User: The target is the transcriptional regulator MraZ from a Hydrogenedentes bacterium.

Target sequence: MYIGTAETVLDDKNRITVPRRIRDTMDELGHGVWYMARGFDRSIFLFPQEVWNSIREQVNRYSSMNIKALDFKRFFFASVTQVQPDRQGRIAVPQHLRDYAGMDRNVVLIGVDDHLELWSRGNWQAFQEDRGPEYKENAAPLFASDRERDEAKAEQGGGNQRGSDET

Starting binder: MSSEEREARRERIQAMLKSLIDQLLEMLDNVDDEDFDDDFAEEATKMLTGIIALTILLRAMEREQ

In silico complex, binder last:
């Protein structure tokens, strides 16, 4: 399990240093090989081999049917970059991901249970100021329909009691 | 969450995942070389990001059992 927030810096060779507490978790879980992809809100996904294996399994399950699946796999697998921390716990961030995420020198690394995310400091601050206080109502836009039962219950019982409680 | 409610949610997420993959396949089938521009690449990127995110969500649900 990866949790919490850590500030780090992008060095002159475009590497971030993973904080010791996160490296200790990587070692405990046997997570040595990692994968980077574009995330939401101009963030970068950083996930270990076992999460990557799950992604591959889902992609293969739903894309194995025809010639179109080959083009999809080319596009999908070319979008992911494999990385590995060096002995000092540094991870190189490819230029196209640094450009996507608007990375400068200040980087925020966050734990999201079974994976990590990289954010520019500015984008992380903007996310917290804009959507942090409304976390229960606006989290995970792609999953809003799947979460409507949970949010409707919370809305009726807690967060939005002031306007639309059905009981 | 009940066992039935958890399974139904998992099935919906799996259906969303299949739908995103099908949509990207359809986009790839319908694009000519001349139409493979920045707007197409941006939309495809959103679908790829969604596929990754839904897989992570499915995995997290399985671990919470």
């Amino acid at each position: 399990m990866y949790i919490g927030t850590a500030e780090t810096v992008l060095d002159d060779k475009n590497r971030i240093t993973v904080p010791r507490r996160i490296r200790d978790t990587m070692d405990e879980l046997g997570h040595g090989v990692w994968y980077m992809a574009r995330g939401f809100d101009r963030s970068i996904f950083l996930f270990p081999q076992e999460v990557w294996n799950s992604i591959r399994e889902q992609v293969n399950r739903y894309s194995s049917m025809n010639i179109k699946a080959l083009d999809f796999k080319r596009f999908f697998f070319a979008s992911v970059t494999q990385v590995q921390p060096d002995r000092q716990g540094r991870i190189a961030v490819p230029q196209h991901l640094r450009d996507y995420a608007g990375m400068d020198r200040n980087v925020v690394l966050i734990g999201v249970d079974d994976h990590l995310e990289l954010w520019s400091r500015g984008n992380w601050q903007a996310f917290q100021e804009d959507r942090g206080p409304e976390y229960k109502e606006n989290a995970a836009p792609l999953f809003a329909s799947d979460r409507e039962r949970d949010e409707a219950k919370a809305e009726q019982g807690g967060g939005n009691q002031r306007g639309s409680d059905e009981t | 969450m009940s066992s039935e409610e958890r399974e139904a949610r998992r099935e919906r997420i799996q259906a969303m995942l299949k739908s995103l993959i099908d949509q990207l396949l359809e986009m790839l089938d319908n694009v000519d070389d001349e139409d493979f521009d920045d707007d197409f690449a941006e939309e495809a990127t959103k679908m790829l990001t969604g596929i990754i995110a839904l897989t992570i969500l499915l995995r997290a649900m399985e671990r919470e059992q």

All structures and binding effects here are computed, not measured.

The first mutant changes binder Gly50 to Ala and Ile52 to Val. Gly50 grazes target Phe40, while Ile52 rests against target Phe45, Ile55 and Phe76. What happens?

Model: The pair is predicted to be harmful, leaving no reliable pose. Valine may underfill a hydrophobic pocket, or alanine may crowd the interface; their effects cannot be separated. The starting binder remains the working design.

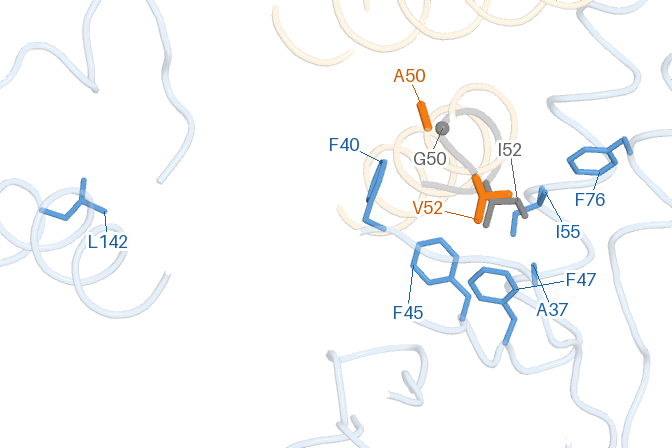
Gly50 to Ala and Ile52 to Val near target Phe40, Phe45 and Phe76, with old side chains gray, new ones orange and target residues blue. Throughout, dashed lines are the polar contacts of just the one model drawn; the description keeps to bonds found in a majority of the models.

User: Binder Asp29 lies against target Lys68. What about Asp29 to Glu?

Model: It is predicted to be harmless, but is not kept. The pose shifts, yet glutamate still meets Lys68, so either acid seems to serve.

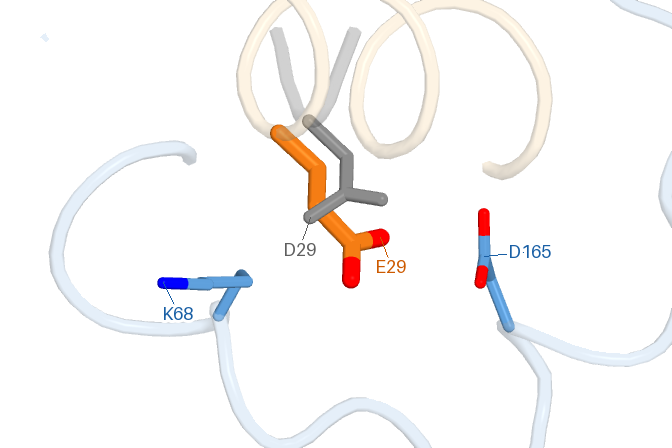
Asp29 to Glu near target Lys68, with the old binder overlaid on the new pose.

User: And Ile21 to Tyr, where the isoleucine touches target Tyr62 and Phe72?

Model: This edit is predicted to be harmful and is dropped. The binder cannot be placed with confidence, perhaps because the ring does not fit between those aromatics.

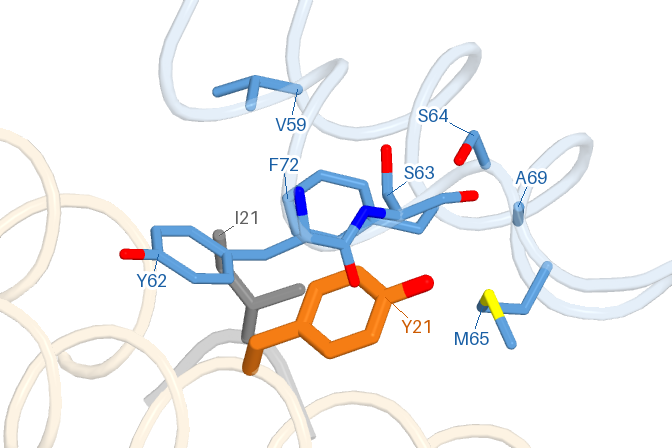
Ile21 to Tyr, overlaid on the earlier pose, near target Tyr62 and Phe72.

User: Binder Leu28 contacts target Asp71 and Phe72. How does Leu28 to Tyr fare?

Model: The predicted effect is neutral, so leucine stays. Tyrosine lies against target Phe72 and Phe75, apparently an even trade.

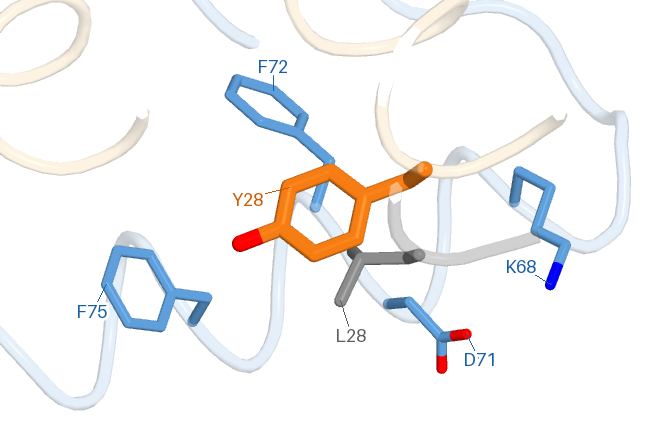
Leu28 to Tyr beside target Asp71, Phe72 and Phe75.

User: What about Leu17 to Ala? The leucine leans on target Gln58 and Tyr62.

Model: That is predicted to be harmful and is not kept. Alanine only brushes Gln58, and is probably too short to cover this patch.

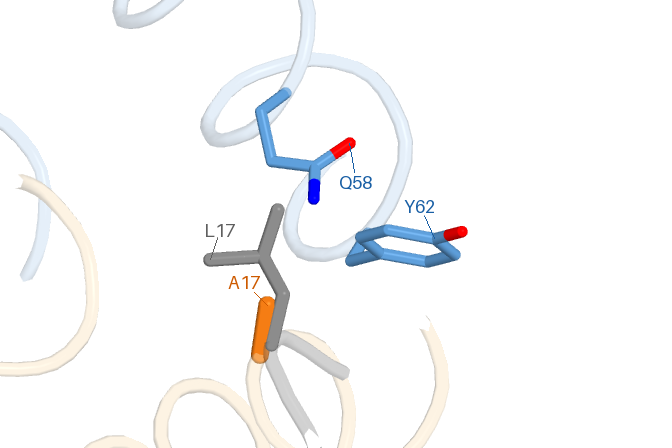
Leu17 to Ala beside target Gln58 and Tyr62.

User: Binder Leu25 sits against target Lys68 and Phe72. What does Leu25 to Glu do?

Model: It is predicted to be helpful and enters the working design. In a shifted pose, glutamate hydrogen-bonds to target Ser63 and Ser64, including the Ser64 backbone, and touches Ala69 and Phe72. This loop likely rewards a hydrogen-bond acceptor, which leucine's side chain lacks.

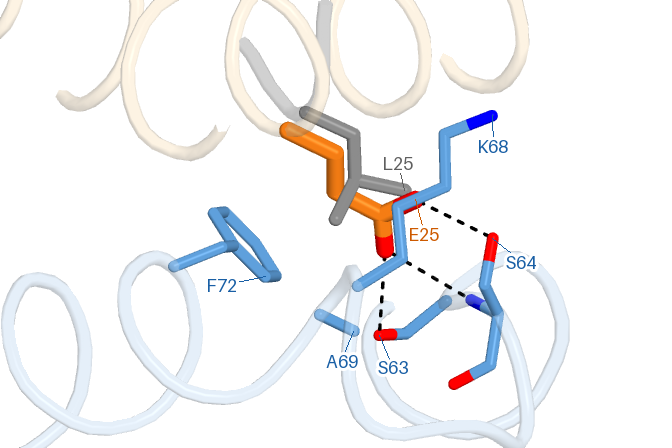
Leu25 to Glu among target Ser63, Ser64, Lys68 and Phe72.

User: And Ala53 to Lys, where the alanine touches target Phe40?

Model: Lysine is predicted to be harmless, though it is not adopted. It still meets Phe40, but the pose moves and binder Thr49 loses its hydrogen bond to target Arg38. New packing elsewhere may compensate.

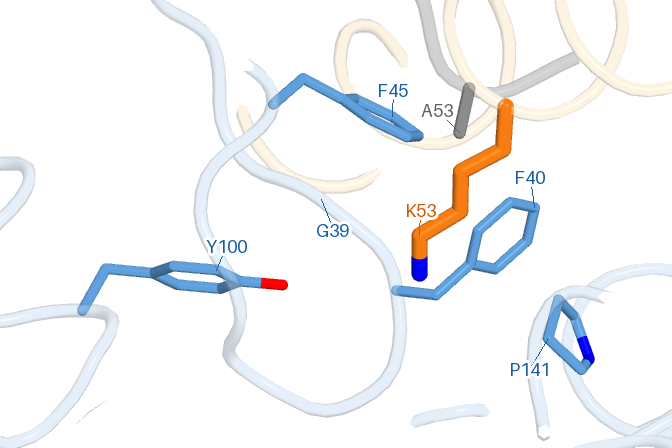
Ala53 to Lys near target Gly39, Phe40 and Phe45.

User: Binder Ile21 now touches target Tyr62, Ser63 and Phe72, and binder Glu26 forms a salt bridge with target Lys68. What about Ile21 to Val with Glu26 to Pro?

Model: Together they are predicted to be very harmful, and both are dropped. No dependable pose emerges. Proline probably disrupts the first helix and valine may pack less fully, but neither can be blamed alone.

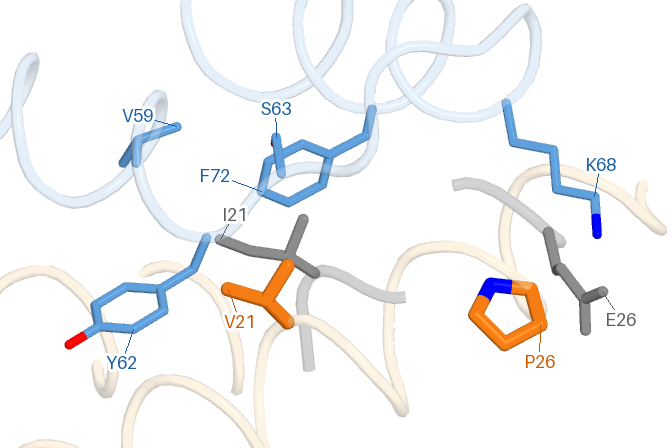
Ile21 to Val and Glu26 to Pro near target Tyr62, Lys68 and Phe72.

User: Binder Leu17 currently rests only on target Tyr62. How does Leu17 to Ile do?

Model: Predicted to be helpful, this mutant becomes the working design. Isoleucine reaches both target Gln58 and Tyr62, suggesting that its branching suits the shifted pose.

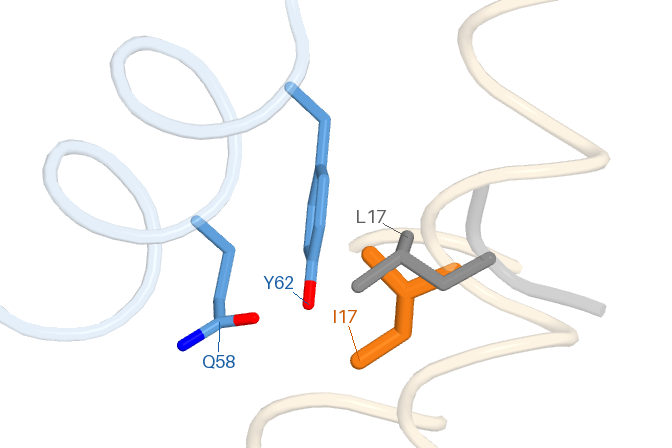
Leu17 to Ile beside target Gln58 and Tyr62.

User: What about Ile17 to Tyr, at that same patch, with Leu58 to His? Binder Leu58 only skims target Gln58.

Model: The combination is predicted to be very harmful and is discarded. Both new residues keep the old partners, but binder Ala53, Thr55 and Ile56 each lose some packing. The edits may unsettle the second helix, though their separate roles are unknown.

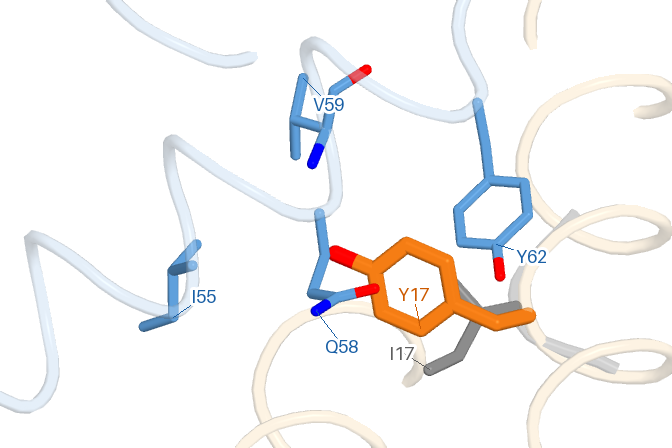
Ile17 to Tyr near target Gln58 and Tyr62, with the old binder overlaid on the new pose.

User: And Leu28 to Val? The leucine now contacts target Phe72.

Model: This is predicted to be harmless, and leucine is retained. Valine touches target Asp71 and Phe75 instead, so the site seems to accept several shapes.

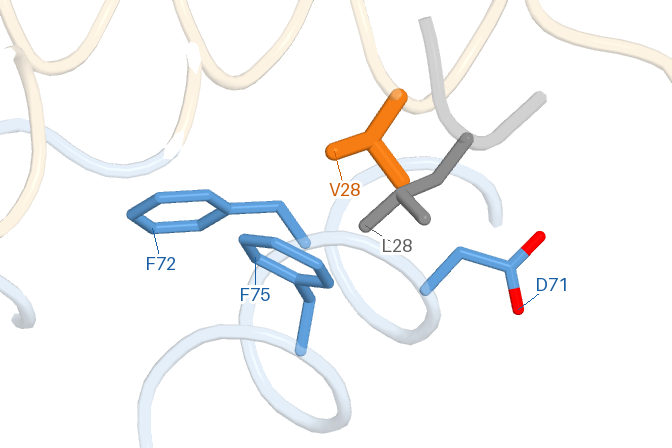
Leu28 to Val beside target Asp71, Phe72 and Phe75.

User: What does Ile21 to Tyr do in the present working design, with isoleucine against target Tyr62, Ser63 and Phe72?

Model: Here it is predicted to be very harmful, and isoleucine stays. Again there is no trustworthy pose, consistent with too little room for a ring.

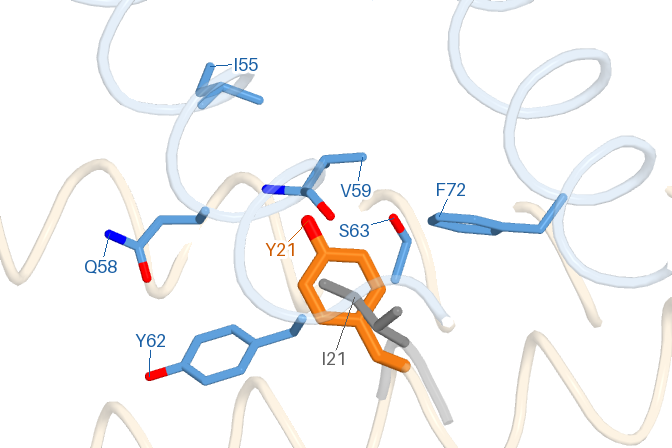
Ile21 to Tyr, overlaid on the earlier pose, near target Val59, Tyr62 and Phe72.

User: Binder Ile56 nestles against target Phe45, Val51 and His115. What about Ile56 to Glu?

Model: The edit is predicted to be very harmful and is rejected. The pose shifts, and glutamate keeps His115 but lies close to target Asp114. Charge repulsion and lost hydrophobic packing are the likely costs.

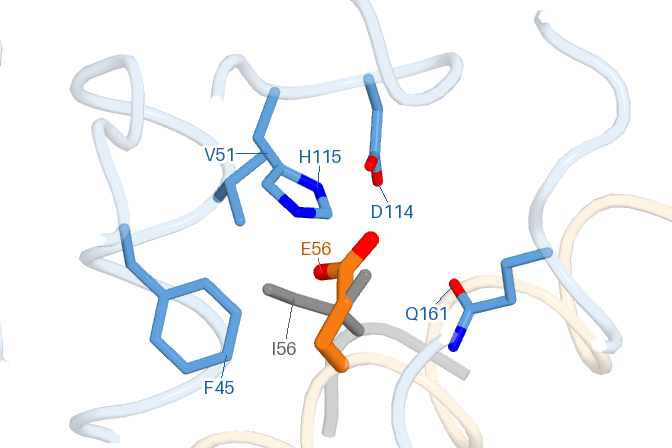
Ile56 to Glu among target Phe45, Val51, Asp114 and His115.

User: How about Ile21 to Met, at the site touching target Tyr62, Ser63 and Phe72?

Model: Methionine is predicted to be very harmful and is not kept. It holds those partners and adds target Val59, but other contacts vanish, including a hydrogen bond from binder Thr45 to target Arg38. The local contacts do not explain so large a drop; isoleucine's compact shape may matter.

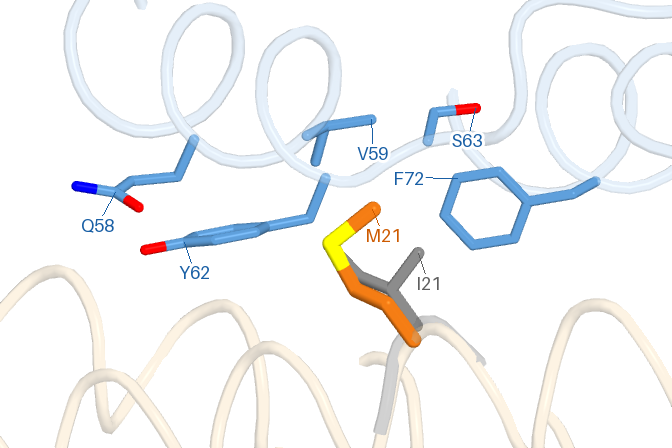
Ile21 to Met near target Val59, Tyr62 and Phe72, with the old binder overlaid on the new pose.

User: Binder Glu25 hydrogen-bonds to target Ser64 and touches Ala69 and Phe72. What follows from Glu25 to Trp?

Model: A harmful effect is predicted, so glutamate stays. Tryptophan spreads over the target's serine loop in an altered pose, without those hydrogen bonds. Bulk apparently cannot replace them.

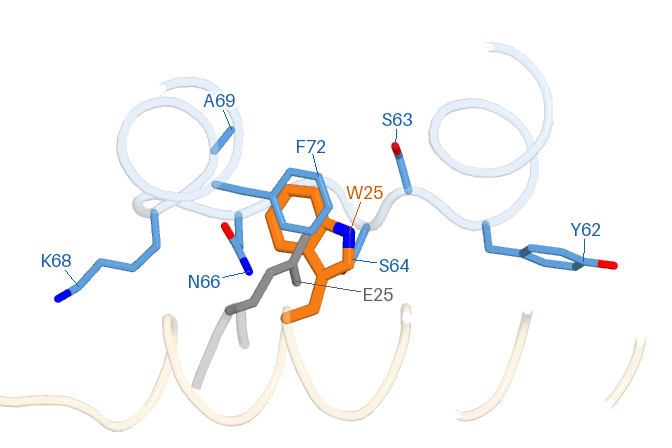
Glu25 to Trp among target Ser63, Ser64, Asn66 and Phe72.

User: And Lys46 to Val, where the lysine just grazes target Phe40?

Model: It is predicted to be neutral and is not carried forward. Valine makes no lasting target contact, so this position probably contributes little.

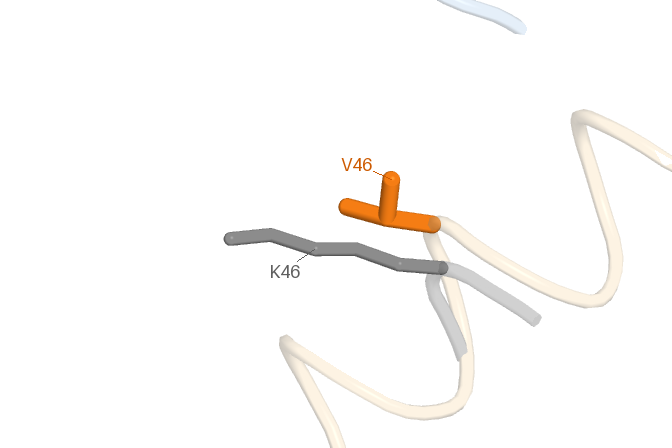
Lys46 to Val, with no target residue near enough to draw.

User: Binder Ile52 rests against target Phe45, Ile55 and Phe76. What about Ile52 to Phe?

Model: This edit is predicted to be helpful and joins the working design. Phenylalanine keeps those partners and also reaches target Ala37 and Phe47, likely filling the aromatic pocket more completely.

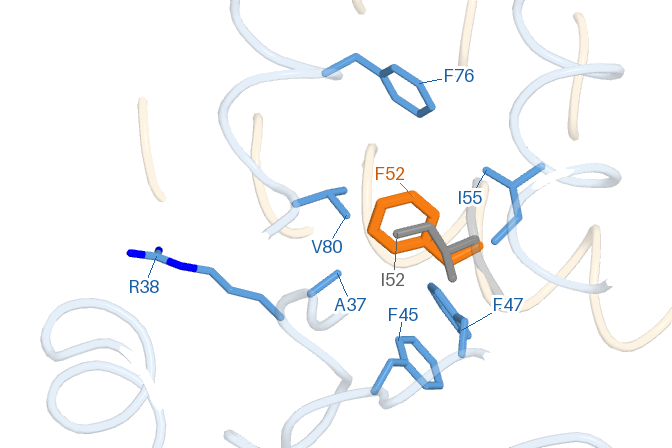
Ile52 to Phe among target Ala37, Phe45, Phe47, Ile55 and Phe76.

User: What about Glu42 to Ser with Arg59 to Gly? Binder Glu42 pairs with target Arg42, while binder Arg59 forms salt bridges with target Glu50 and Asp114 and a hydrogen bond with Ser54.

Model: This mutant is predicted to be very harmful and is set aside. Neither new residue holds on to the target. The lost salt bridges probably matter, and glycine may loosen the helix, but each edit's share is unknown.

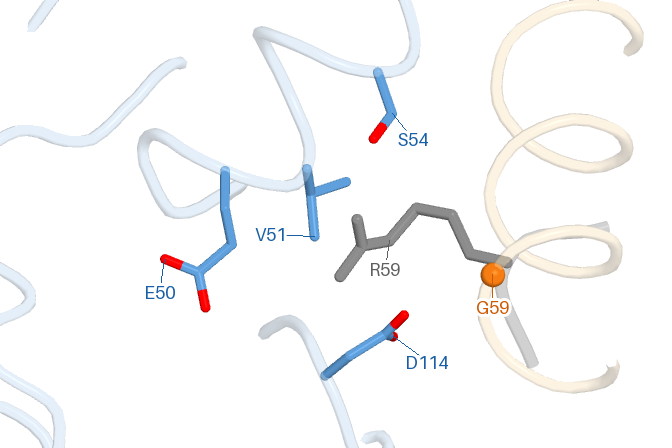
Arg59 to Gly near target Glu50, Val51, Ser54 and Asp114.

User: Binder Ala44 touches target Phe75, and binder Thr45 touches target Arg38. How do Ala44 to Leu and Thr45 to Asn fare together?

Model: They are predicted to be helpful, and both are kept. Each retains its partner as the pose shifts, and binder Glu42 gains a salt bridge to target Arg38. That bridge or fuller coverage of Phe75 may explain the gain, which cannot be assigned to either edit alone.

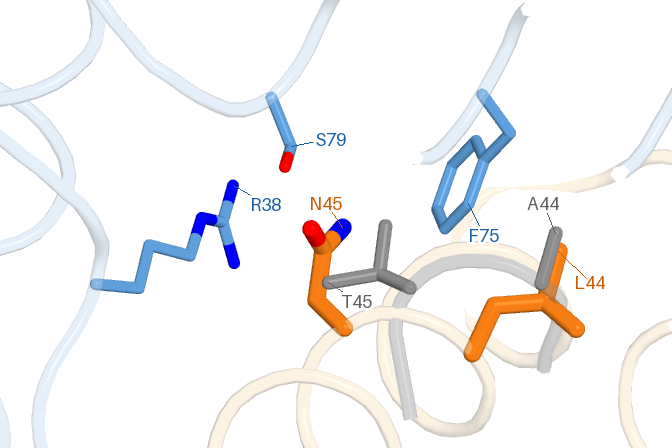
Ala44 to Leu and Thr45 to Asn near target Arg38, Phe75 and Ser79.

User: Which design is best overall?

Model: The one carrying Leu17 to Ile, Leu25 to Glu, Ala44 to Leu, Thr45 to Asn and Ile52 to Phe. It is predicted to be far better than the start, with a confidently modelled interface.

Final binder: MSSEEREARRERIQAMIKSLIDQLEEMLDNVDDEDFDDDFAEELNKMLTGIFALTILLRAMEREQ

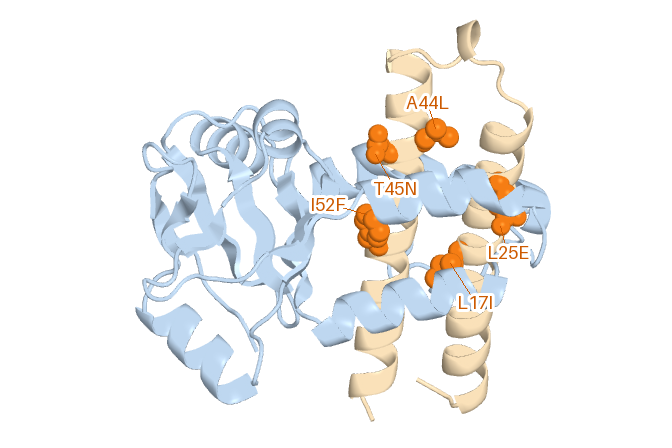
The final complex, with the target pale blue, the binder pale orange and side chains that differ from the start as orange spheres.

User: What does this target want from a binder?

Model: The predictions favor two helices with closely fitted hydrophobic side chains. On the binder, that means an aromatic Phe52 in the target's phenylalanine-rich pocket, a nonpolar Ile56 beside it, and compact, branched Ile17 and Ile21 against target Tyr62. Binder Leu44, favored together with Asn45, joins Leu48 on target Phe75.

Around that core they favor matched polar groups: binder Glu25 accepting hydrogen bonds from target Ser63 and Ser64, and probably Glu42 facing target Arg38 and Arg42, with Arg59 facing target Glu50 and Asp114. Binder positions 28, 29, 46 and 53 appear tolerant of the edits tried.

The predictions argue against tyrosine or methionine at binder position 21, alanine at 17, tryptophan at 25 and a negative charge at 56. Less certainly, since the evidence comes from paired edits, they also disfavor shrinking residue 52, putting proline in the first helix and removing the salt bridges.